# Mutating a nanobody against bacterial 2-iminobutanoate/2-iminopropanoate deaminase

The target, bacterial 2-iminobutanoate/2-iminopropanoate deaminase: MITYINPPQLGDYSGSGLSSGTATDRFVYAAGLALDQNTMKRRADAETIADEVRICLENIGIILAEQGLTLRNVVKTTCYLRDETYRGEFITAYKAVFDPGPYPARCSFVLGLASNLRVQIEAVAAKNADET

The starting nanobody, numbered sequentially rather than by an antibody scheme: QLQLQESGPGLVKPSETLSLTCTVSGGFKLTILYFYGWIRQPPGKGLEWIGHISVTGVTKYEPSLENRVTISVDTSKNQFSLKLSSVTAADTAVYYCARFEGRNKIDHRGQGTLVTVSS

Predicted complex (target, then binder):
Amino acid sequence: MITYINPPQLGDYSGSGLSSGTATDRFVYAAGLALDQNTMKRRADAETIADEVRICLENIGIILAEQGLTLRNVVKTTCYLRDETYRGEFITAYKAVFDPGPYPARCSFVLGLASNLRVQIEAVAAKNADET
Amino acid sequence: QLQLQESGPGLVKPSETLSLTCTVSGGFKLTILYFYGWIRQPPGKGLEWIGHISVTGVTKYEPSLENRVTISVDTSKNQFSLKLSSVTAADTAVYYCARFEGRNKIDHRGQGTLVTVSS
Repeated sequence: MITYINPPQLGDYSGSGLSSGTATDRFVYAAGLALDQNTMKRRADAETIADEVRICLENIGIILAEQGLTLRNVVKTTCYLRDETYRGEFITAYKAVFDPGPYPARCSFVLGLASNLRVQIEAVAAKNADET
Repeated sequence: QLQLQESGPGLVKPSETLSLTCTVSGGFKLTILYFYGWIRQPPGKGLEWIGHISVTGVTKYEPSLENRVTISVDTSKNQFSLKLSSVTAADTAVYYCARFEGRNKIDHRGQGTLVTVSS
């Protein structure tokens, strides 16, 4: 069974044909954007790259919390940067959220992003109970 | 090392509000990596989960307590709190603050504080 996750505080994206997250029995899939749902532009409080990274991961945390999970349950992130020059600040901010580790598997890309966003992050989290 | 310390009155009168604060210390801060919340152990009984909060304000409460409980977080003070209203003798317990991973798995808990509800 697939659960569709749309926390009210992240806005309603059904008019654009997406959910904030989805879940199966074993995994949660979540998209983190620093998007203002009223203007459809990057949030004003995403002033720095570090702010934008933090907001992306906070929004992923909100989605995961609907399924009783935290960022400790994230197994994989895919990260999108609009410009290579953001990489240093991105890594520092991202690491600070997950410190002291362990860290999710991560792949990152440099590409164009919509809505004046500089960073987007998507995540996969595991629902698995401990095997012991 | 991570330390969680409960504080608040040990005696509360019936119908009043039980109020506790947990201070996180030892070089650790409240983070979005965990939930923060409260459990209790009534005399002669097992541990009971009360609820938890994320630093972004997402709460979840035990359904039987939901109408009487408020959990709050103050990241600037590195603290989170419990308020349990309209207490009765059934609310007498040792109260622990705790840091949780997903699925209510306790990562760390405090030493606990006895709260007695008595006239």

Nothing was measured in a lab: every structure and outcome here is a computational prediction.

## 1. R103->V

The binder's R103, in CDR3, shared a backbone-to-backbone hydrogen bond with target G68, lay against target L69 and hydrogen-bonded to the backbone of target K127. Given R103->V, the variant was expected to bind about as well as the running best, the starting design.

Valine kept only the bond to G68, while binder L33 picked up a contact with target V97. The arginine's longer reach apparently added little. The mutation was not kept.

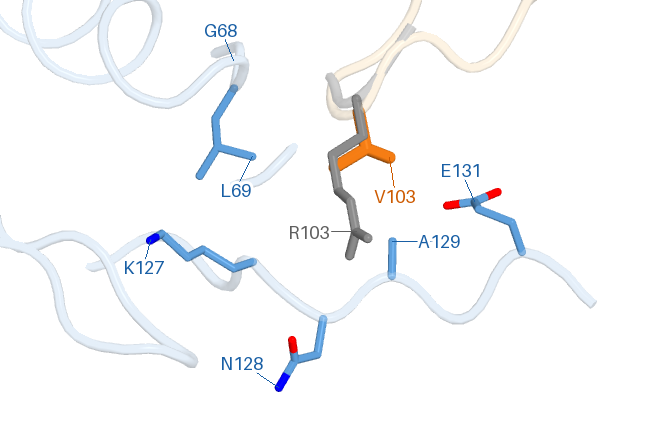
R103->V near target G68, L69 and K127, with the old side chain gray, the new one orange and target residues blue. Throughout, dashed lines are the polar contacts of just the one model drawn; some don't hold up in repeat predictions, and the text doesn't count them.

## 2. T56->F

In CDR2, the binder's T56 rested on E58 and I62 of a target helix. T56->F probably impaired binding.

The variant could not be placed on the target with confidence, so its contacts were unknown. A phenyl ring may have been too bulky for a spot that a small threonine filled. Threonine stayed.

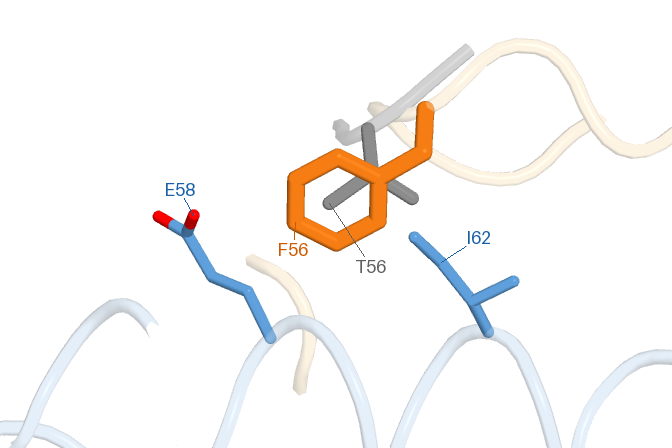
T56->F beside target E58 and I62.

## 3. R103->K

This mutation kept the positive charge of binder R103, which touched target G68, L69 and K127. The prediction for R103->K: binding held roughly steady against the running best.

Lysine only grazed G68, without even the backbone hydrogen bond. Losing those contacts at no evident cost suggested that the interface did not depend on them. The running best was unchanged.

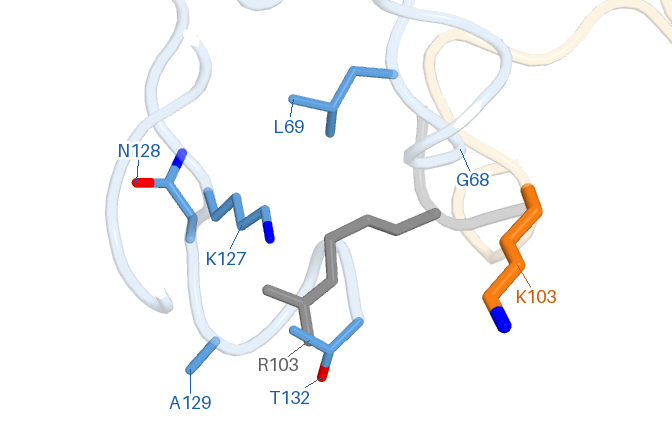
R103->K with target G68, L69, K127 and N128.

## 4. K105->S

The binder's K105, in CDR3, had no consistent contact with the target. Were the binder to take on K105->S, the predicted result would be a loss of binding.

No reliable pose emerged, and the contacts did not explain the loss. One possibility was that lysine's positive charge drew on the target's acidic D130 and E131 from a distance. Lysine was retained.

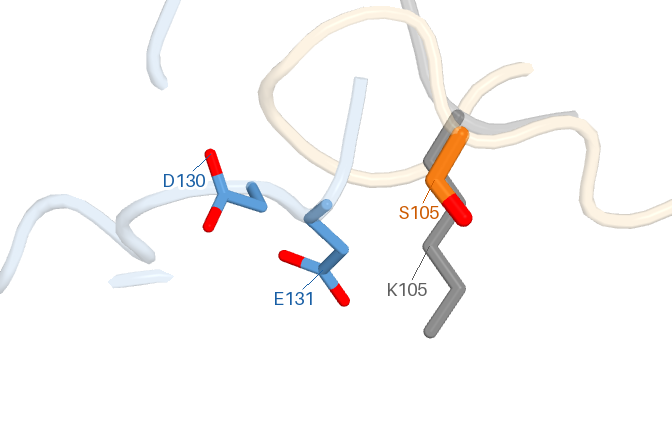
K105->S with target D130 and E131.

## 5. L33->V

The binder's L33, in CDR1, nestled against target L71, R72 and F98, and its backbone hydrogen-bonded to target T70. Within this binding region, L33->V was predicted to disfavor binding.

The variant's placement was uncertain. Valine is also hydrophobic, but it is a carbon shorter and branches closer to the backbone, so it may have failed to reach the nonpolar surface of L71 and F98. Leucine stayed.

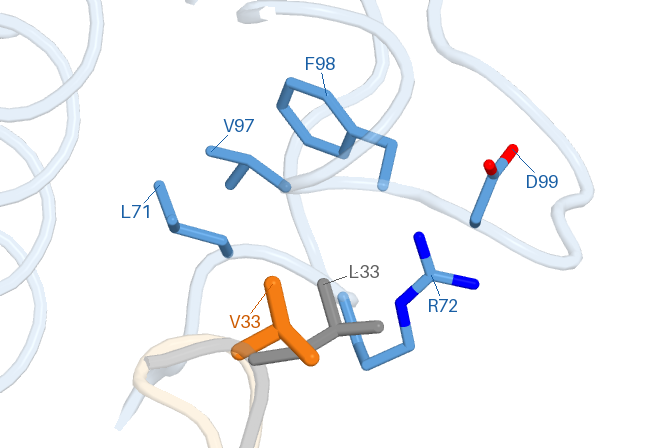
L33->V among target L71, R72, V97 and F98.

## 6. Y34->M

Next along CDR1, the binder's Y34 lay against target R72. Y34->M was worth a look because it weakened predicted binding.

No dependable structure of the complex was obtained. An aromatic ring offers a flat, electron-rich face to arginine's charged group, and a flexible methionine was plausibly an incomplete substitute. The mutation was dropped.

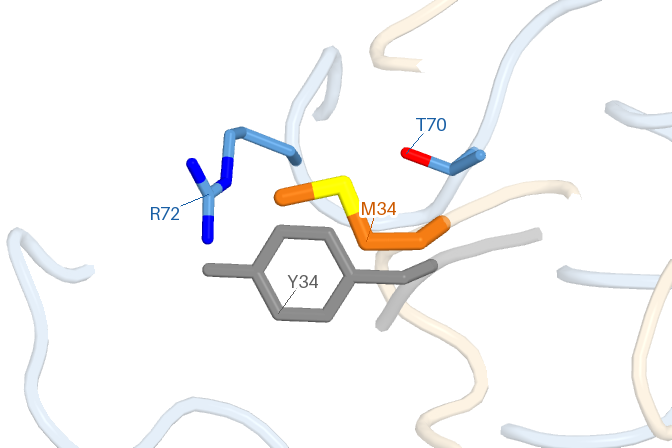
Y34->M beside target T70 and R72.

## 7. E101->R

The binder's E101, in CDR3, only brushed target T70 and R72. Given the charge reversal E101->R, the variant was expected to roughly equal the running best in binding.

The arginine lay against target D130, formed a salt bridge with it and hydrogen-bonded to the backbone of target T132. These residues sit at the end of the chain, where mobility and competition from water may have offset the new bonds. Glutamate remained.

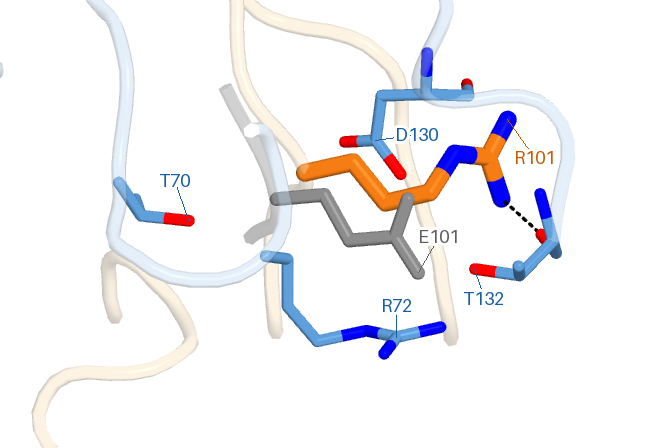
E101->R with target T70, R72, D130 and T132.

## 8. T56->Y

Tyrosine replaced binder T56, the small residue resting on target E58 and I62. T56->Y probably impaired binding severely.

There was no trustworthy pose to inspect. Tyrosine has a hydroxyl, as threonine does, but carries it at the far end of a ring. Its faring worse than the slightly smaller phenylalanine fitted the idea of limited room against the helix. Threonine was kept.

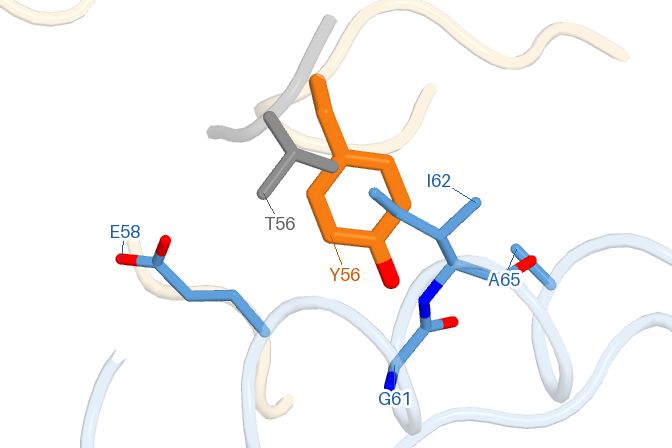
T56->Y beside target E58, G61, I62 and A65.

## 9. Y34->R

Here a positively charged side chain replaced binder Y34, the partner of target R72. The computed outcome for Y34->R: binding deteriorated relative to the running best.

The new contacts could not be established. Like charges may have repelled, although neutral methionine had also lost ground, making the missing ring the simpler shared explanation. Tyrosine stayed.

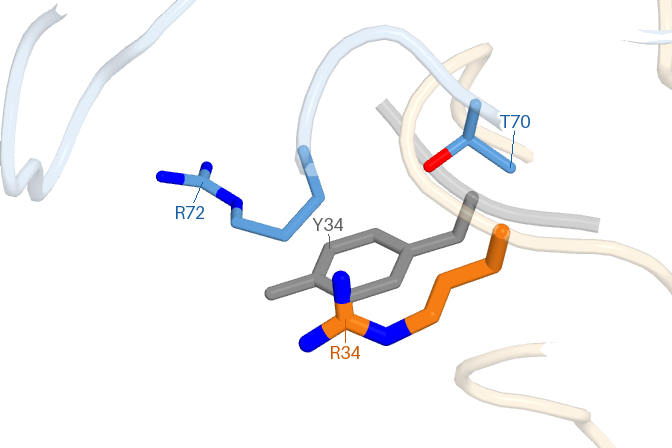
Y34->R beside target T70 and R72.

## 10. L33->G

Glycine removed the side chain with which binder L33 touched target L71, R72 and F98. Were the binder to take on L33->G, a large loss of binding would be expected.

The variant had no well-defined position on the target. Shortening leucine to valine had hurt and removing the side chain hurt more, as would follow if hydrophobic filling mattered here. Glycine may also have loosened the loop. Leucine was retained.

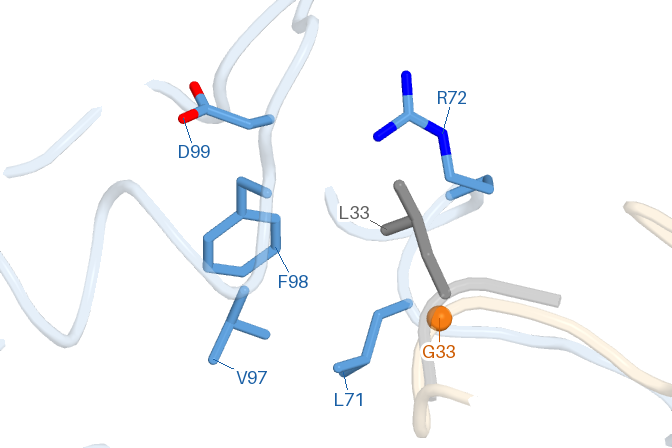
L33->G among target L71, R72, V97 and F98.

## 11. R103->T

A short polar residue replaced binder R103, which contacted target G68, L69 and K127. In this part of the binding region, R103->T had an essentially neutral influence on predicted binding.

Threonine kept the backbone-to-backbone bond with G68 and added a hydrogen bond to that residue's backbone, but lost the other contacts. With nonpolar, charged and polar replacements all tolerated, side-chain identity seemed to matter little here. The mutation was not carried forward.

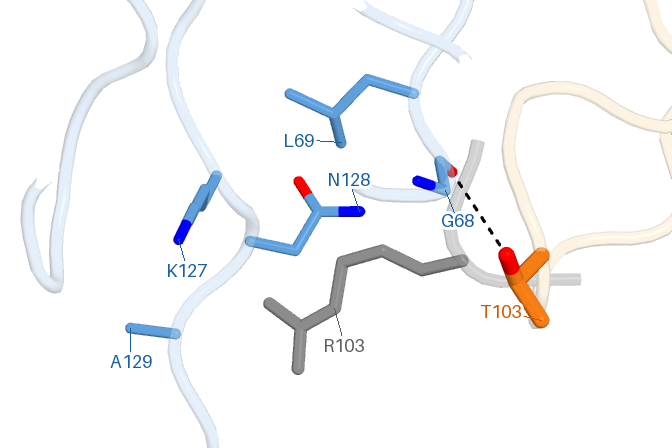
R103->T near target G68, L69 and K127.

## 12. Y34->L

This mutation swapped the ring of binder Y34, which leaned on target R72, for a branched aliphatic group. Y34->L deserved attention because it sharply reduced predicted binding.

No convincing pose was found. Hydrophobicity alone appeared insufficient: leucine lacks a flat face and may adapt to an arginine neighbor less readily than a longer, more flexible chain. The running best stood.

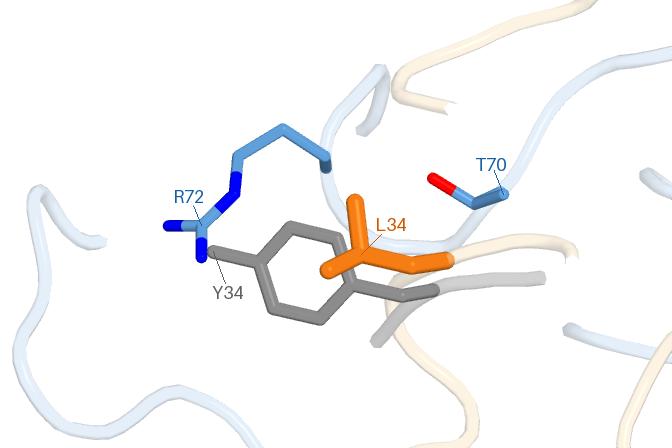
Y34->L beside target T70 and R72.

## 13. Y34->D

Aspartate put a negative charge where binder Y34 had touched the positive target R72. Given Y34->D, the variant was expected to fall far short of the running best in binding.

The complex was too uncertain to show any salt bridge. Opposite charges need suitable geometry, and aspartate may have been too short and too costly to strip of water. Every replacement tried here lacked tyrosine's ring, and every one did worse. Tyrosine remained.

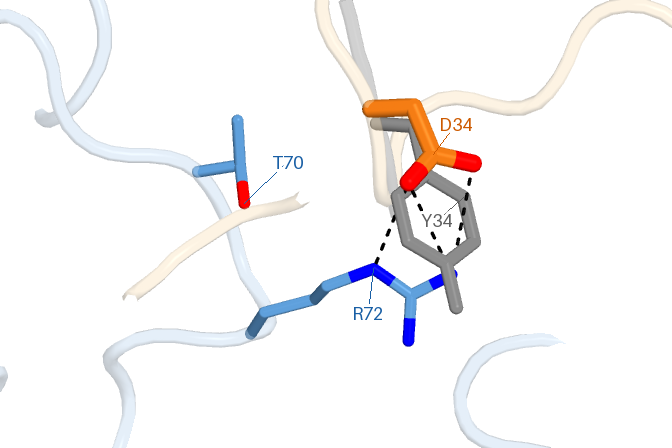
Y34->D beside target T70 and R72.

## 14. I32->W

The binder's I32, in CDR1, sat among target L57, E58, L71 and V97, a mostly hydrophobic cluster. I32->W probably weakened binding a great deal.

The variant's own pose was unreliable. Isoleucine likely fitted this site closely already, leaving no space for tryptophan's large, rigid indole. The starting design was still the running best.

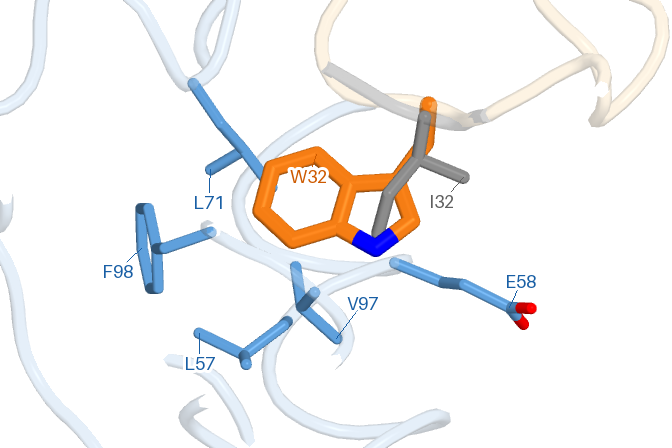
I32->W, with the variant laid onto the earlier design's pose, among target L57, E58, L71, V97 and F98.

## 15. F100->L

The binder's F100, in CDR3, made only glancing contact with target T70. The prediction for F100->L: binding improved over the running best.

Leucine also scarcely reached T70, and the changes appeared elsewhere. Binder K60 met target E66 and the backbone of binder E101 hydrogen-bonded to target T70, while binder R103 left target L69. The residue's own contacts did not explain the gain, but a smaller side chain may have let CDR3 settle differently. This variant became the running best.

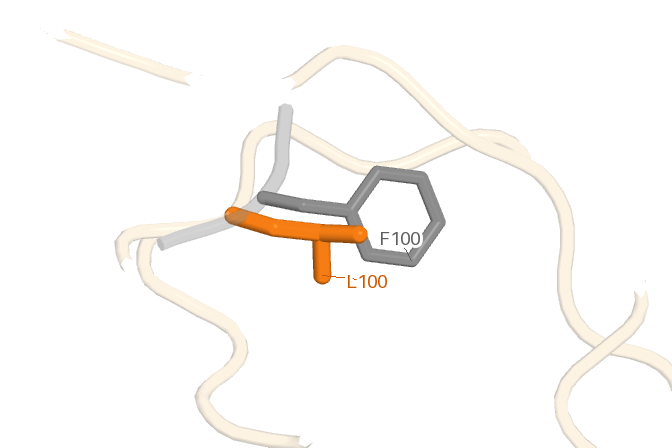
F100->L, with no target residue close enough to be drawn.

## 16. S54->L

In the design carrying F100->L, binder S54 in CDR2 made no lasting contact with the target. Were the binder to take on S54->L, the predicted result would be a large improvement in binding.

Leucine settled onto target I62 and A65. Binder V58 lost its contact with A65, and binder K60 its contact with target E66. Covering a nonpolar stretch of helix with a hydrophobic side chain, where serine had been short and polar, probably outweighed those losses. The mutation joined F100->L in the running best.

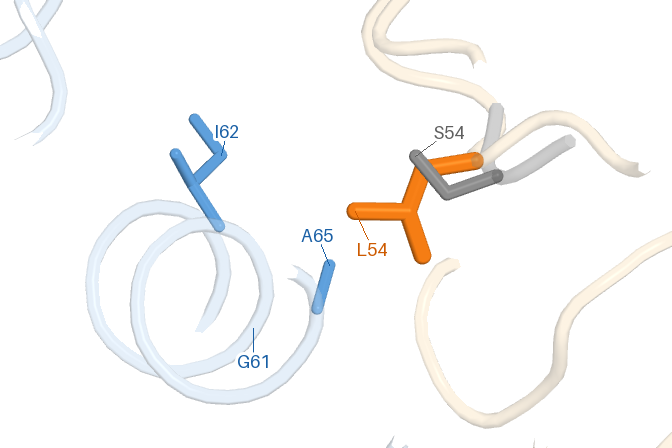
S54->L beside target G61, I62 and A65.

## 17. E101->D

By now, binder E101 lay against target R72, formed a salt bridge with it and hydrogen-bonded through its backbone to target T70. At this point in the binding region, E101->D was computed to disfavor binding.

Aspartate preserved the packing and the salt bridge but lost the bond to T70. Reaching R72 with a shorter side chain may have pulled the backbone out of position. Arginine, also long, had been tolerated in the starting design, hinting that length mattered more than charge. Glutamate stayed.

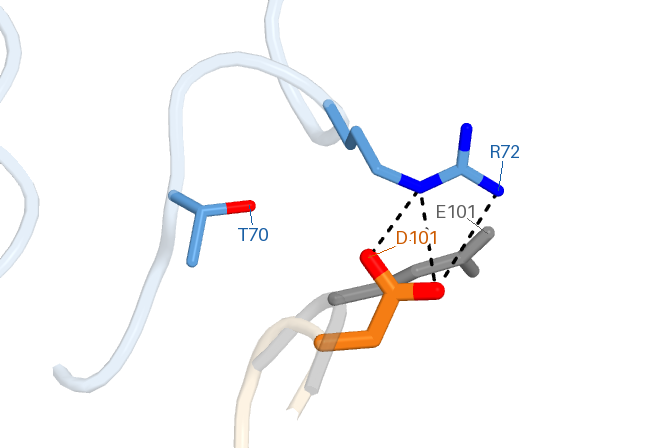
E101->D beside target T70 and R72.

## 18. G102->S

The binder's G102, in CDR3, lightly skimmed target G68, T70 and N73. G102->S was worth a look because it strengthened predicted binding.

Serine rested on target L69 and hydrogen-bonded to target N128 and E131. Its small hydroxyl-bearing side chain seemed suited to these polar partners, and replacing glycine may also have steadied the loop. The mutation was kept.

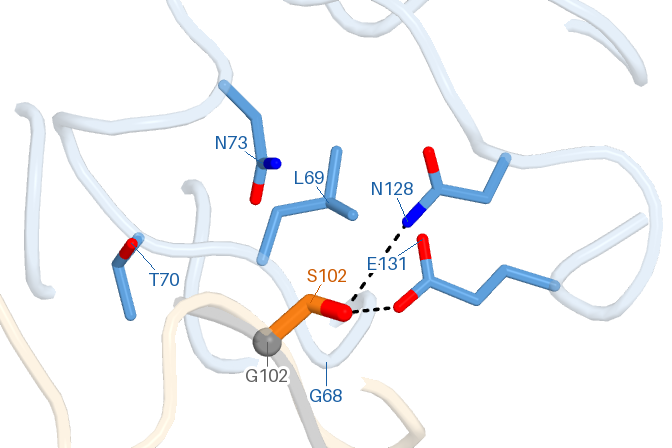
G102->S among target G68, L69, T70, N73, N128 and E131.

## The overall best design

The best design carried F100->L/S54->L/G102->S. It was predicted to bind far better than the starting nanobody, and its interface was modelled with confidence.

Its sequence: QLQLQESGPGLVKPSETLSLTCTVSGGFKLTILYFYGWIRQPPGKGLEWIGHILVTGVTKYEPSLENRVTISVDTSKNQFSLKLSSVTAADTAVYYCARLESRNKIDHRGQGTLVTVSS

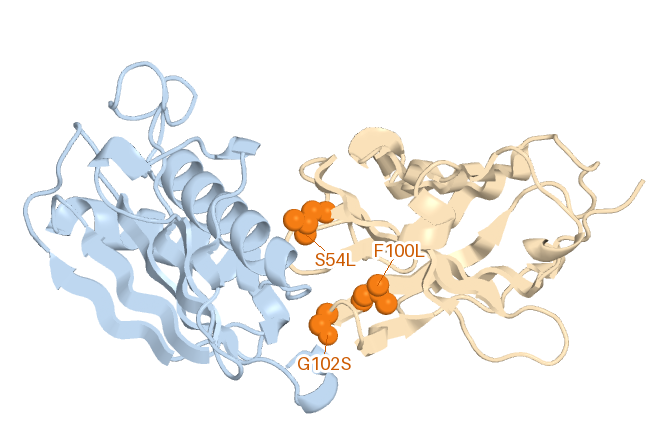
The whole final complex, with the target pale blue, the binder pale orange and the side chains changed by F100->L/S54->L/G102->S as orange spheres.

## What this target wants from a binder

The predictions favored keeping the binder's CDR1 core: a medium-sized hydrophobic I32 against target L57, L71 and V97, a full-length L33 against target L71, R72 and F98, and an aromatic Y34 on target R72. Binder F35 covered target A65 and G68 to T70, but was never varied.

In CDR2, they favored leucine at binder position 54, on target I62 and A65, which gave the largest gain, alongside a small residue such as threonine at 56.

In CDR3, they favored leucine over phenylalanine at 100, glutamate over aspartate at 101 near target T70 and R72, and serine at 102 to bond with target N128 and E131. Binder N104 also touched target D130 and E131 in the final design, though its contribution was untested. Position 103 accepted every replacement tried.

The changes to avoid, by these predictions, were bulky rings at binder positions 32 and 56, shorter side chains at 33 and 101, loss of the ring at 34, and serine in place of K105.